The site on this metallo-beta-lactamase domain-containing protein from Candidatus Woesearchaeota posed a problem of mixed chemistry. Its helices and loops interspersed leucines and prolines with acidic side chains and polar groups, so a binder had to cover nonpolar surface without stranding hydrogen-bonding partners. All structures and binding effects described here were computed and await experimental confirmation.

Target sequence: MKMAAEQISENVWKVNADSNIFIIRLKNLVIIDAGNAAYKDQIIKDINSIIDPSEVEAVIFTHLHYDHIGCFDLFSNARFYASKQEIKNLRDNALGTVLEPALAARISKMKLDDITGLGISEFEVINSPGHTAGSICIRYGNILFTGDTKFQNGYGRTDLPTSVPEKMDETLEMIEGIEYDILCPGHDY

Starting 63-residue minibinder: MSERRRRKFLILLKFMFERFLESLEKSGGDSEEIEKIFREYVEMFLEQLRIFVEEERKERENQ

Each mutant carried replacements in the binder and was compared with its parent, the best design so far, termed the incumbent.

## Mutant 1

Gln48→Asn shortened a second-helix residue that hydrogen-bonded to target Asn93 and lay against Leu95. Against the incumbent, it likely lost heavily on binding. No reliable pose emerged; the shorter amide may have fallen short of its partner.

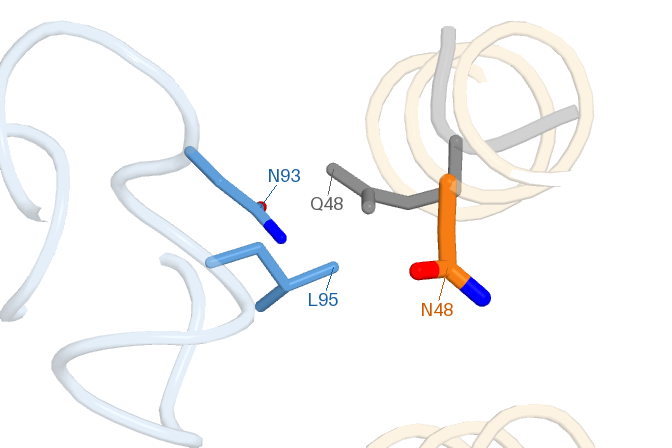
Gln48→Asn near target Asn93 and Leu95, with the old side chain gray, the new one orange and target residues blue. Here and below, any dashes link polar atoms that lie close in one sampled model; the text follows the consensus of the predictions, so the two can differ.

## Mutant 2

Gln48→Leu accompanied Lys8→Val and Leu12→Trp in the first helix. Lys8 had touched target Leu160 and Pro161 and hydrogen-bonded to the Ser163 backbone; Leu12 had met target Leu95, Gly96 and Pro161. Predicted affinity decreased. Placement was uncertain, but neither valine nor leucine could have preserved the side-chain hydrogen bonds.

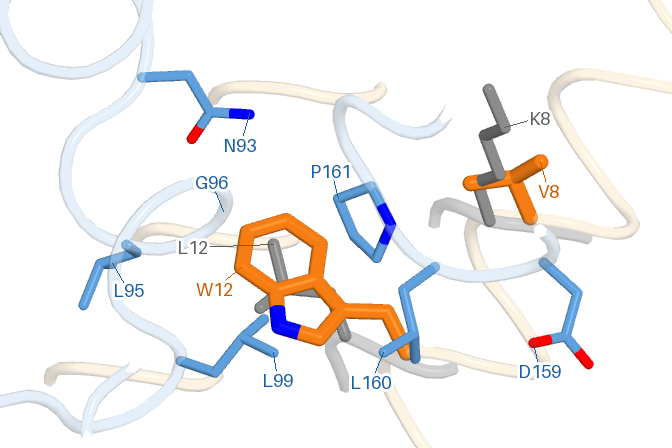
Leu12→Trp and Lys8→Val near target Leu95, Gly96, Leu160 and Pro161.

## Mutant 3

Lys8→Ile was combined with Arg19→Tyr and Ile51→Gly. Arg19 had rested on target Glu100 and Pro101, and Ile51 on target Asn93. The mutant was modelled as a far weaker binder than the incumbent. Without a dependable complex, no single replacement could be blamed.

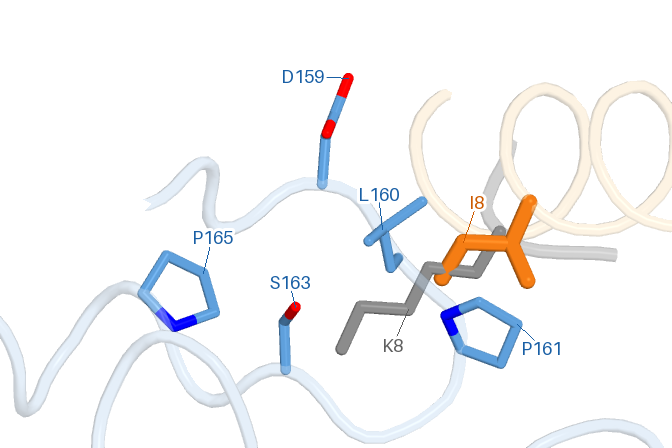
Lys8→Ile near target Leu160, Pro161 and Ser163.

## Mutant 4

Ile11→Val trimmed a residue touching target Asp159, while Gln48→Tyr altered the partner of target Asn93. Binding probably deteriorated. The pose was unresolved, although a rigid ring plausibly made a poor substitute for the flexible amide.

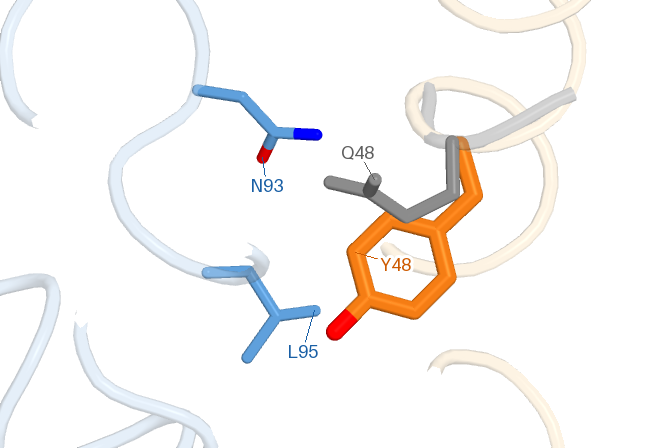
Gln48→Tyr, overlaid on the incumbent's pose, near target Asn93 and Leu95.

## Mutant 5

Arg4→His changed a residue that lay on target Pro165 and formed a salt bridge with Glu166; Ile11→Lys changed the neighbor of target Asp159. The pair likely lost to the incumbent by a wide margin. No credible pose resulted, so offering a positive charge to the aspartate was apparently insufficient.

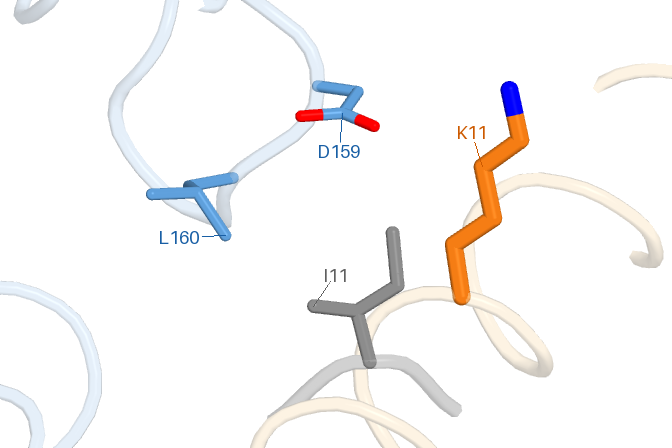
Ile11→Lys near target Asp159 and Leu160.

## Mutant 6

Met16→Leu and Gln48→Met altered two contacts with target Leu95, and Arg19→Phe the contact with target Glu100 and Pro101. Computed affinity fell sharply. The binder could not be placed reliably, and the lost amide at position 48 was only one possible cause.

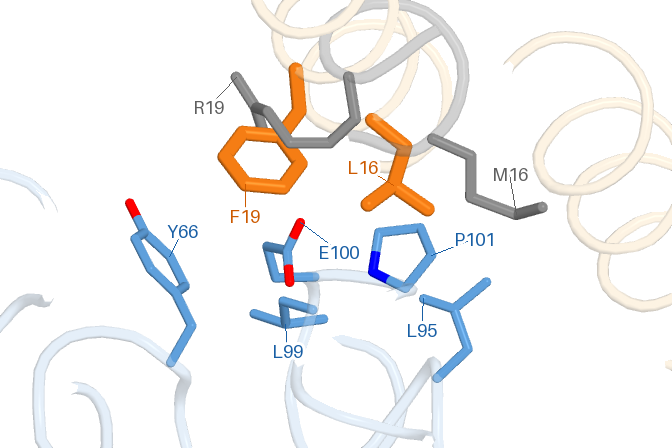
Arg19→Phe and Met16→Leu near target Leu95, Glu100 and Pro101.

## Mutant 7

Arg4→Lys and Lys8→Asn changed the partners of target Glu166 and Ser163, while Tyr41→Ile removed a ring from target Pro101. The result was predicted to be a much weaker binder. Its pose was indeterminate; all three side chains had become shorter, perhaps sacrificing reach.

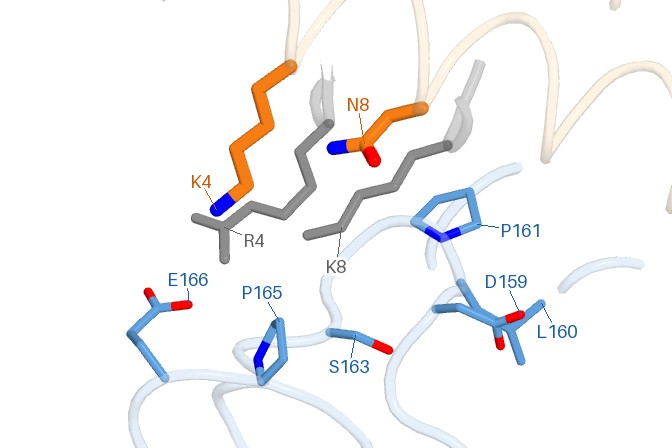
Lys8→Asn and Arg4→Lys near target Pro161, Ser163 and Glu166.

## Mutant 8

Leu12→Ile reshaped the contact with target Leu95, Gly96 and Pro161, and Arg19→Ala truncated the residue over target Glu100 and Pro101. Binding probably persisted about unchanged, and the incumbent was retained.

Ile12 kept all three partners, while Ala19 reached only Pro101. Binder Ile11 shifted from Asp159 to Pro161, and Lys8 lost its Leu160 contact and Ser163 hydrogen bond. Arginine thus seemed dispensable at position 19, at least alongside Ile12.

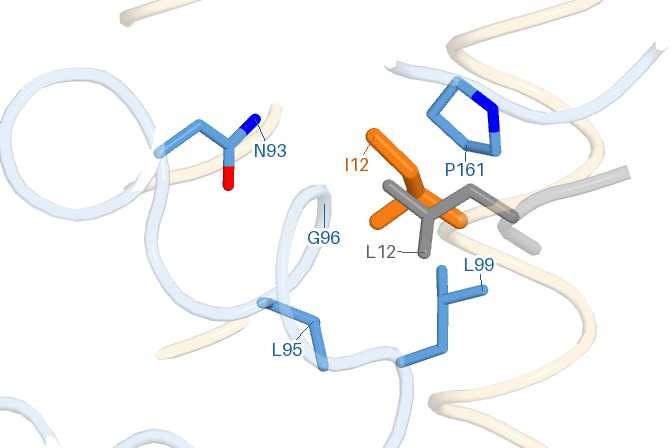
Leu12→Ile near target Leu95, Gly96 and Pro161.

## Mutant 9

Ile51→Gln alone made the residue resting on target Asn93 polar. Against the incumbent, it likely lost badly. No trustworthy pose was obtained, suggesting that isoleucine's compact nonpolar shape mattered even beside a polar partner.

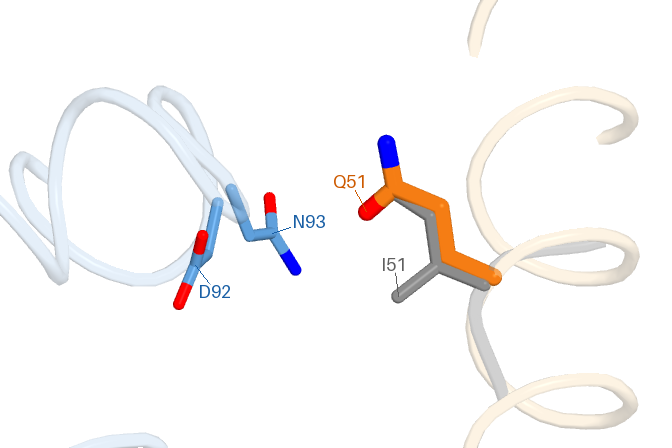
Ile51→Gln, overlaid on the incumbent's pose, near target Asp92 and Asn93.

## Mutant 10

Lys8→Gln placed a neutral amide where lysine had met target Leu160, Pro161 and the Ser163 backbone. Predicted affinity increased, and this mutant became the incumbent.

Gln8 kept those contacts and added a hydrogen bond to the Leu160 backbone, although binder Arg19 lost touch with Glu100. An amide can both donate and accept hydrogen bonds, and at glutamine's length it apparently fitted this loop's backbone well.

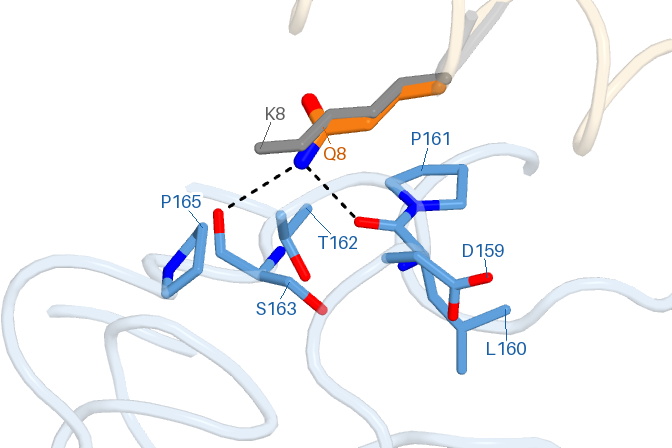
Lys8→Gln near target Leu160, Pro161 and Ser163.

## Mutant 11

Leu12→His, Arg19→Glu and Ile51→Leu changed residues touching, respectively, the target's Leu95–Gly96–Pro161 patch, Pro101 and Asn93. Set against the new incumbent, this was computed to be a far weaker binder. No firm pose emerged. A polar ring on the nonpolar patch and an acid near target Glu100 were both plausible liabilities.

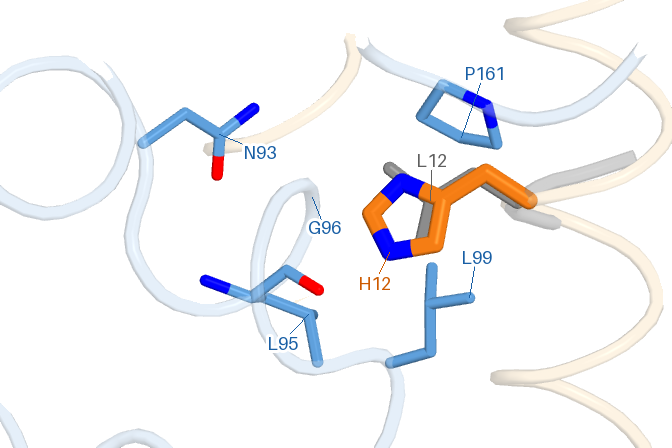
Leu12→His, overlaid on the incumbent's pose, near target Leu95, Gly96 and Pro161.

## Mutant 12

Arg19→Trp and Met44→Leu altered two residues whose only target contact was Pro101. Binding probably improved, and both replacements were carried forward.

Leu44 stayed on Pro101. Trp19 spread across target Tyr66, Glu100 and Pro101 and hydrogen-bonded to the Leu99 backbone. Indole offers a broad face and an NH donor, which may explain the gain, though its effect was not separated from that of Leu44. The earlier mutants bearing tyrosine or phenylalanine here had carried other replacements, precluding a fair comparison.

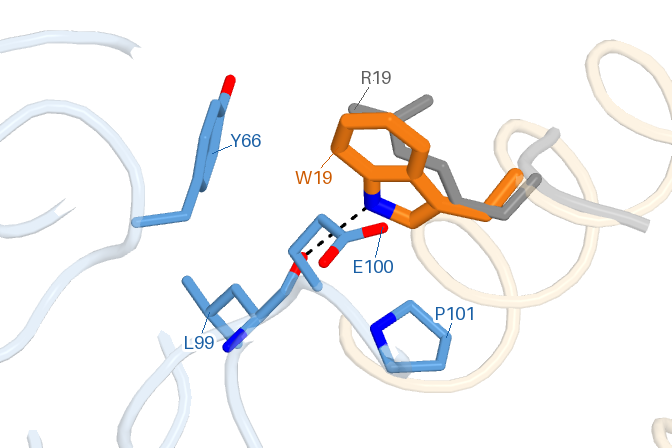
Arg19→Trp near target Tyr66, Leu99, Glu100 and Pro101.

## Mutant 13

Leu12→Val shrank the side chain spanning target Leu95, Gly96 and Pro161. It likely lost to the incumbent on binding.

Val12 no longer reached Gly96. Elsewhere in the binder, Gln8 lost its Ser163 hydrogen bond, Trp19 left Tyr66, and Ile11 moved from Asp159 to Leu160 and Pro161. Since isoleucine had maintained the Gly96 contact, valine was probably too small to seat the helix in the same way.

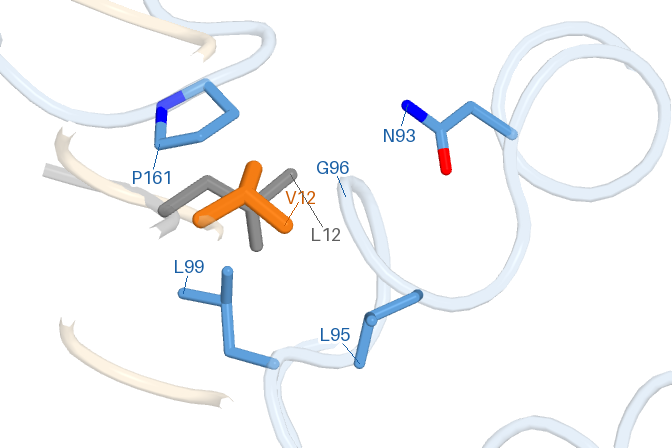
Leu12→Val near target Leu95, Gly96 and Pro161.

## Mutant 14

Gln8→Thr altered the residue bonded to the target's Leu160 and Ser163 backbone, while Gln48→Glu and Ile51→Val changed both partners of target Asn93. Modelled affinity dropped steeply.

Thr8 only grazed the loop, Glu48 kept Leu95 but lost the Asn93 hydrogen bond, and Val51 made no lasting contact. Both helices had apparently lost anchorage, in unknown proportions.

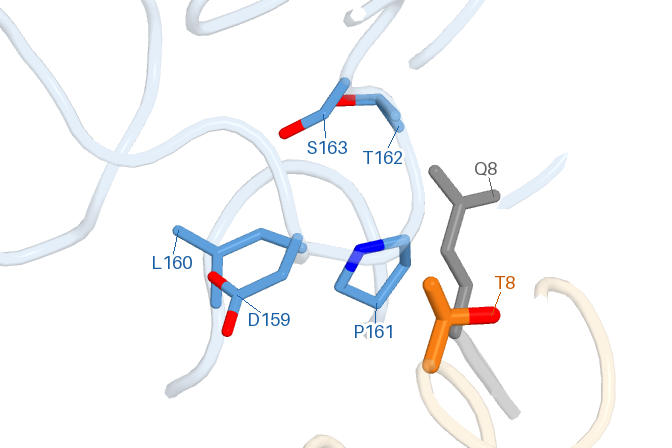
Gln8→Thr near target Leu160, Pro161 and Ser163.

## Mutant 15

Ile11→Val, at the contact with target Asp159, was now tested alone. The mutant was predicted to be an equivalent binder, and the incumbent stood. Val11 merely brushed target Asp159, Leu160 and Pro161, implying that isoleucine's contact contributed little and that Gln48→Tyr was the likelier liability in mutant 4.

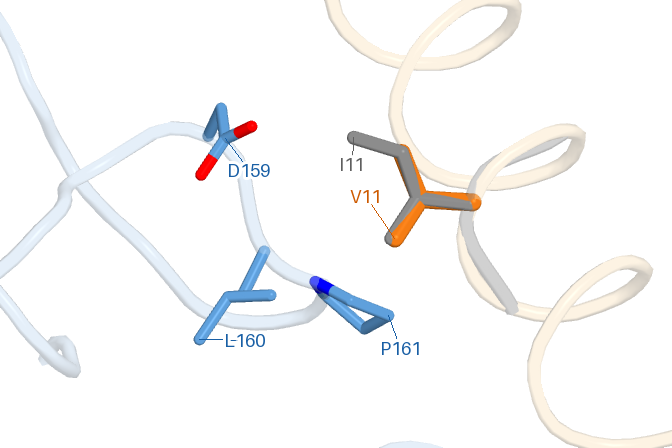
Ile11→Val near target Asp159, Leu160 and Pro161.

## Mutant 16

Gln8→Pro and Ile11→Gly changed residues facing the target's Asp159–Ser163 loop, and Met16→Glu one touching target Leu95. Binding probably deteriorated greatly. No convincing pose was found; proline and glycine both tend to destabilize helices, and glutamate would have set a charge against leucine.

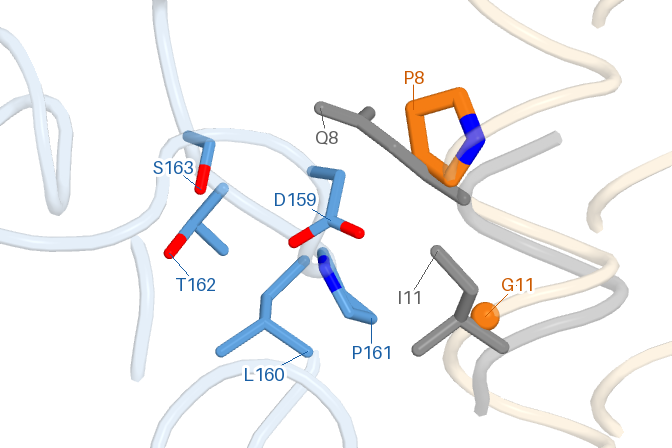
Gln8→Pro and Ile11→Gly near target Asp159, Leu160 and Ser163.

## Mutant 17

Arg4→Tyr changed the partner of target Pro165 and Glu166, while Leu12→Gln and Gln48→Leu swapped chemistries at two contacts with target Leu95. Against the incumbent, the combination likely lost heavily. Its placement was unreliable, but the swap may have spoiled both nonpolar packing and the hydrogen bond to target Asn93.

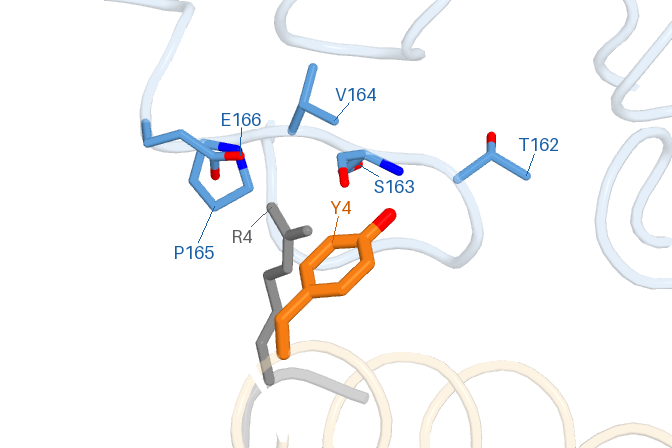
Arg4→Tyr, overlaid on the incumbent's pose, near target Pro165 and Glu166.

## Mutant 18

Arg4→Gln, Ile11→Val and Phe15→Ile altered residues touching, respectively, target Pro165 and Glu166, Asp159, and Leu99 and Leu160. Predicted affinity increased, and all three were retained.

Gln4 kept Pro165 without the salt bridge, Val11 only skimmed the loop, and Ile15 kept Leu99 alone. Binder Leu12 also lost Leu95. These diminished contacts did not explain the improvement, which could not be assigned to any one replacement.

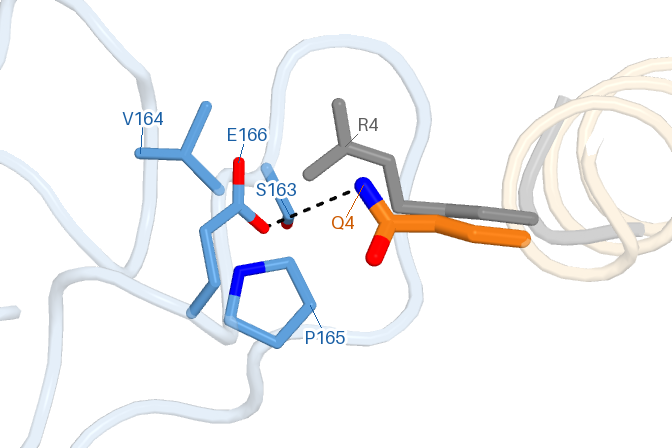
Arg4→Gln near target Pro165 and Glu166.

## Requirements of the site

Mutant 18 was the best design overall, with a confidently modelled interface and predicted binding far better than the starting design's. It carried Arg4→Gln, Lys8→Gln, Ile11→Val, Phe15→Ile, Arg19→Trp and Met44→Leu.

Final sequence: MSEQRRRQFLVLLKIMFEWFLESLEKSGGDSEEIEKIFREYVELFLEQLRIFVEEERKERENQ

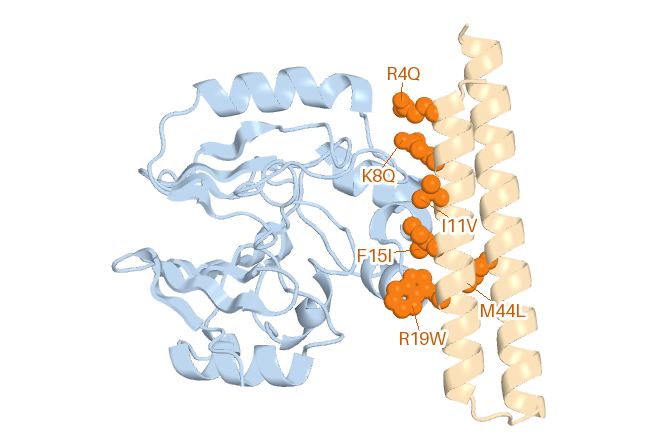
The final complex, with the target pale blue, the binder pale orange and side chains differing from the start as orange spheres.

The predictions favored two glutamine anchors on the binder: Gln8 for the backbone of target Leu160 and Ser163, and Gln48 for target Asn93. Between them, they favored nonpolar packing, with a leucine-sized residue at position 12 over target Gly96 and Pro161, Ile15 on target Leu99 and Met16 on target Leu95. Target Pro101 was well served by binder Trp19, Tyr41 and Leu44, the tryptophan also bonding to the target's backbone, while binder Ile51 supported the contact with Asn93.

Position 11 tolerated valine, and the salt bridge from position 4 appeared dispensable despite the site's acidic residues. The predictions disfavored shortening Gln48 or Leu12 and turning Ile51 into glutamine. With less certainty, because the replacements came in groups, they also argued against other substitutes for either glutamine anchor, polar residues at positions 12 and 16, and proline or glycine within the helices.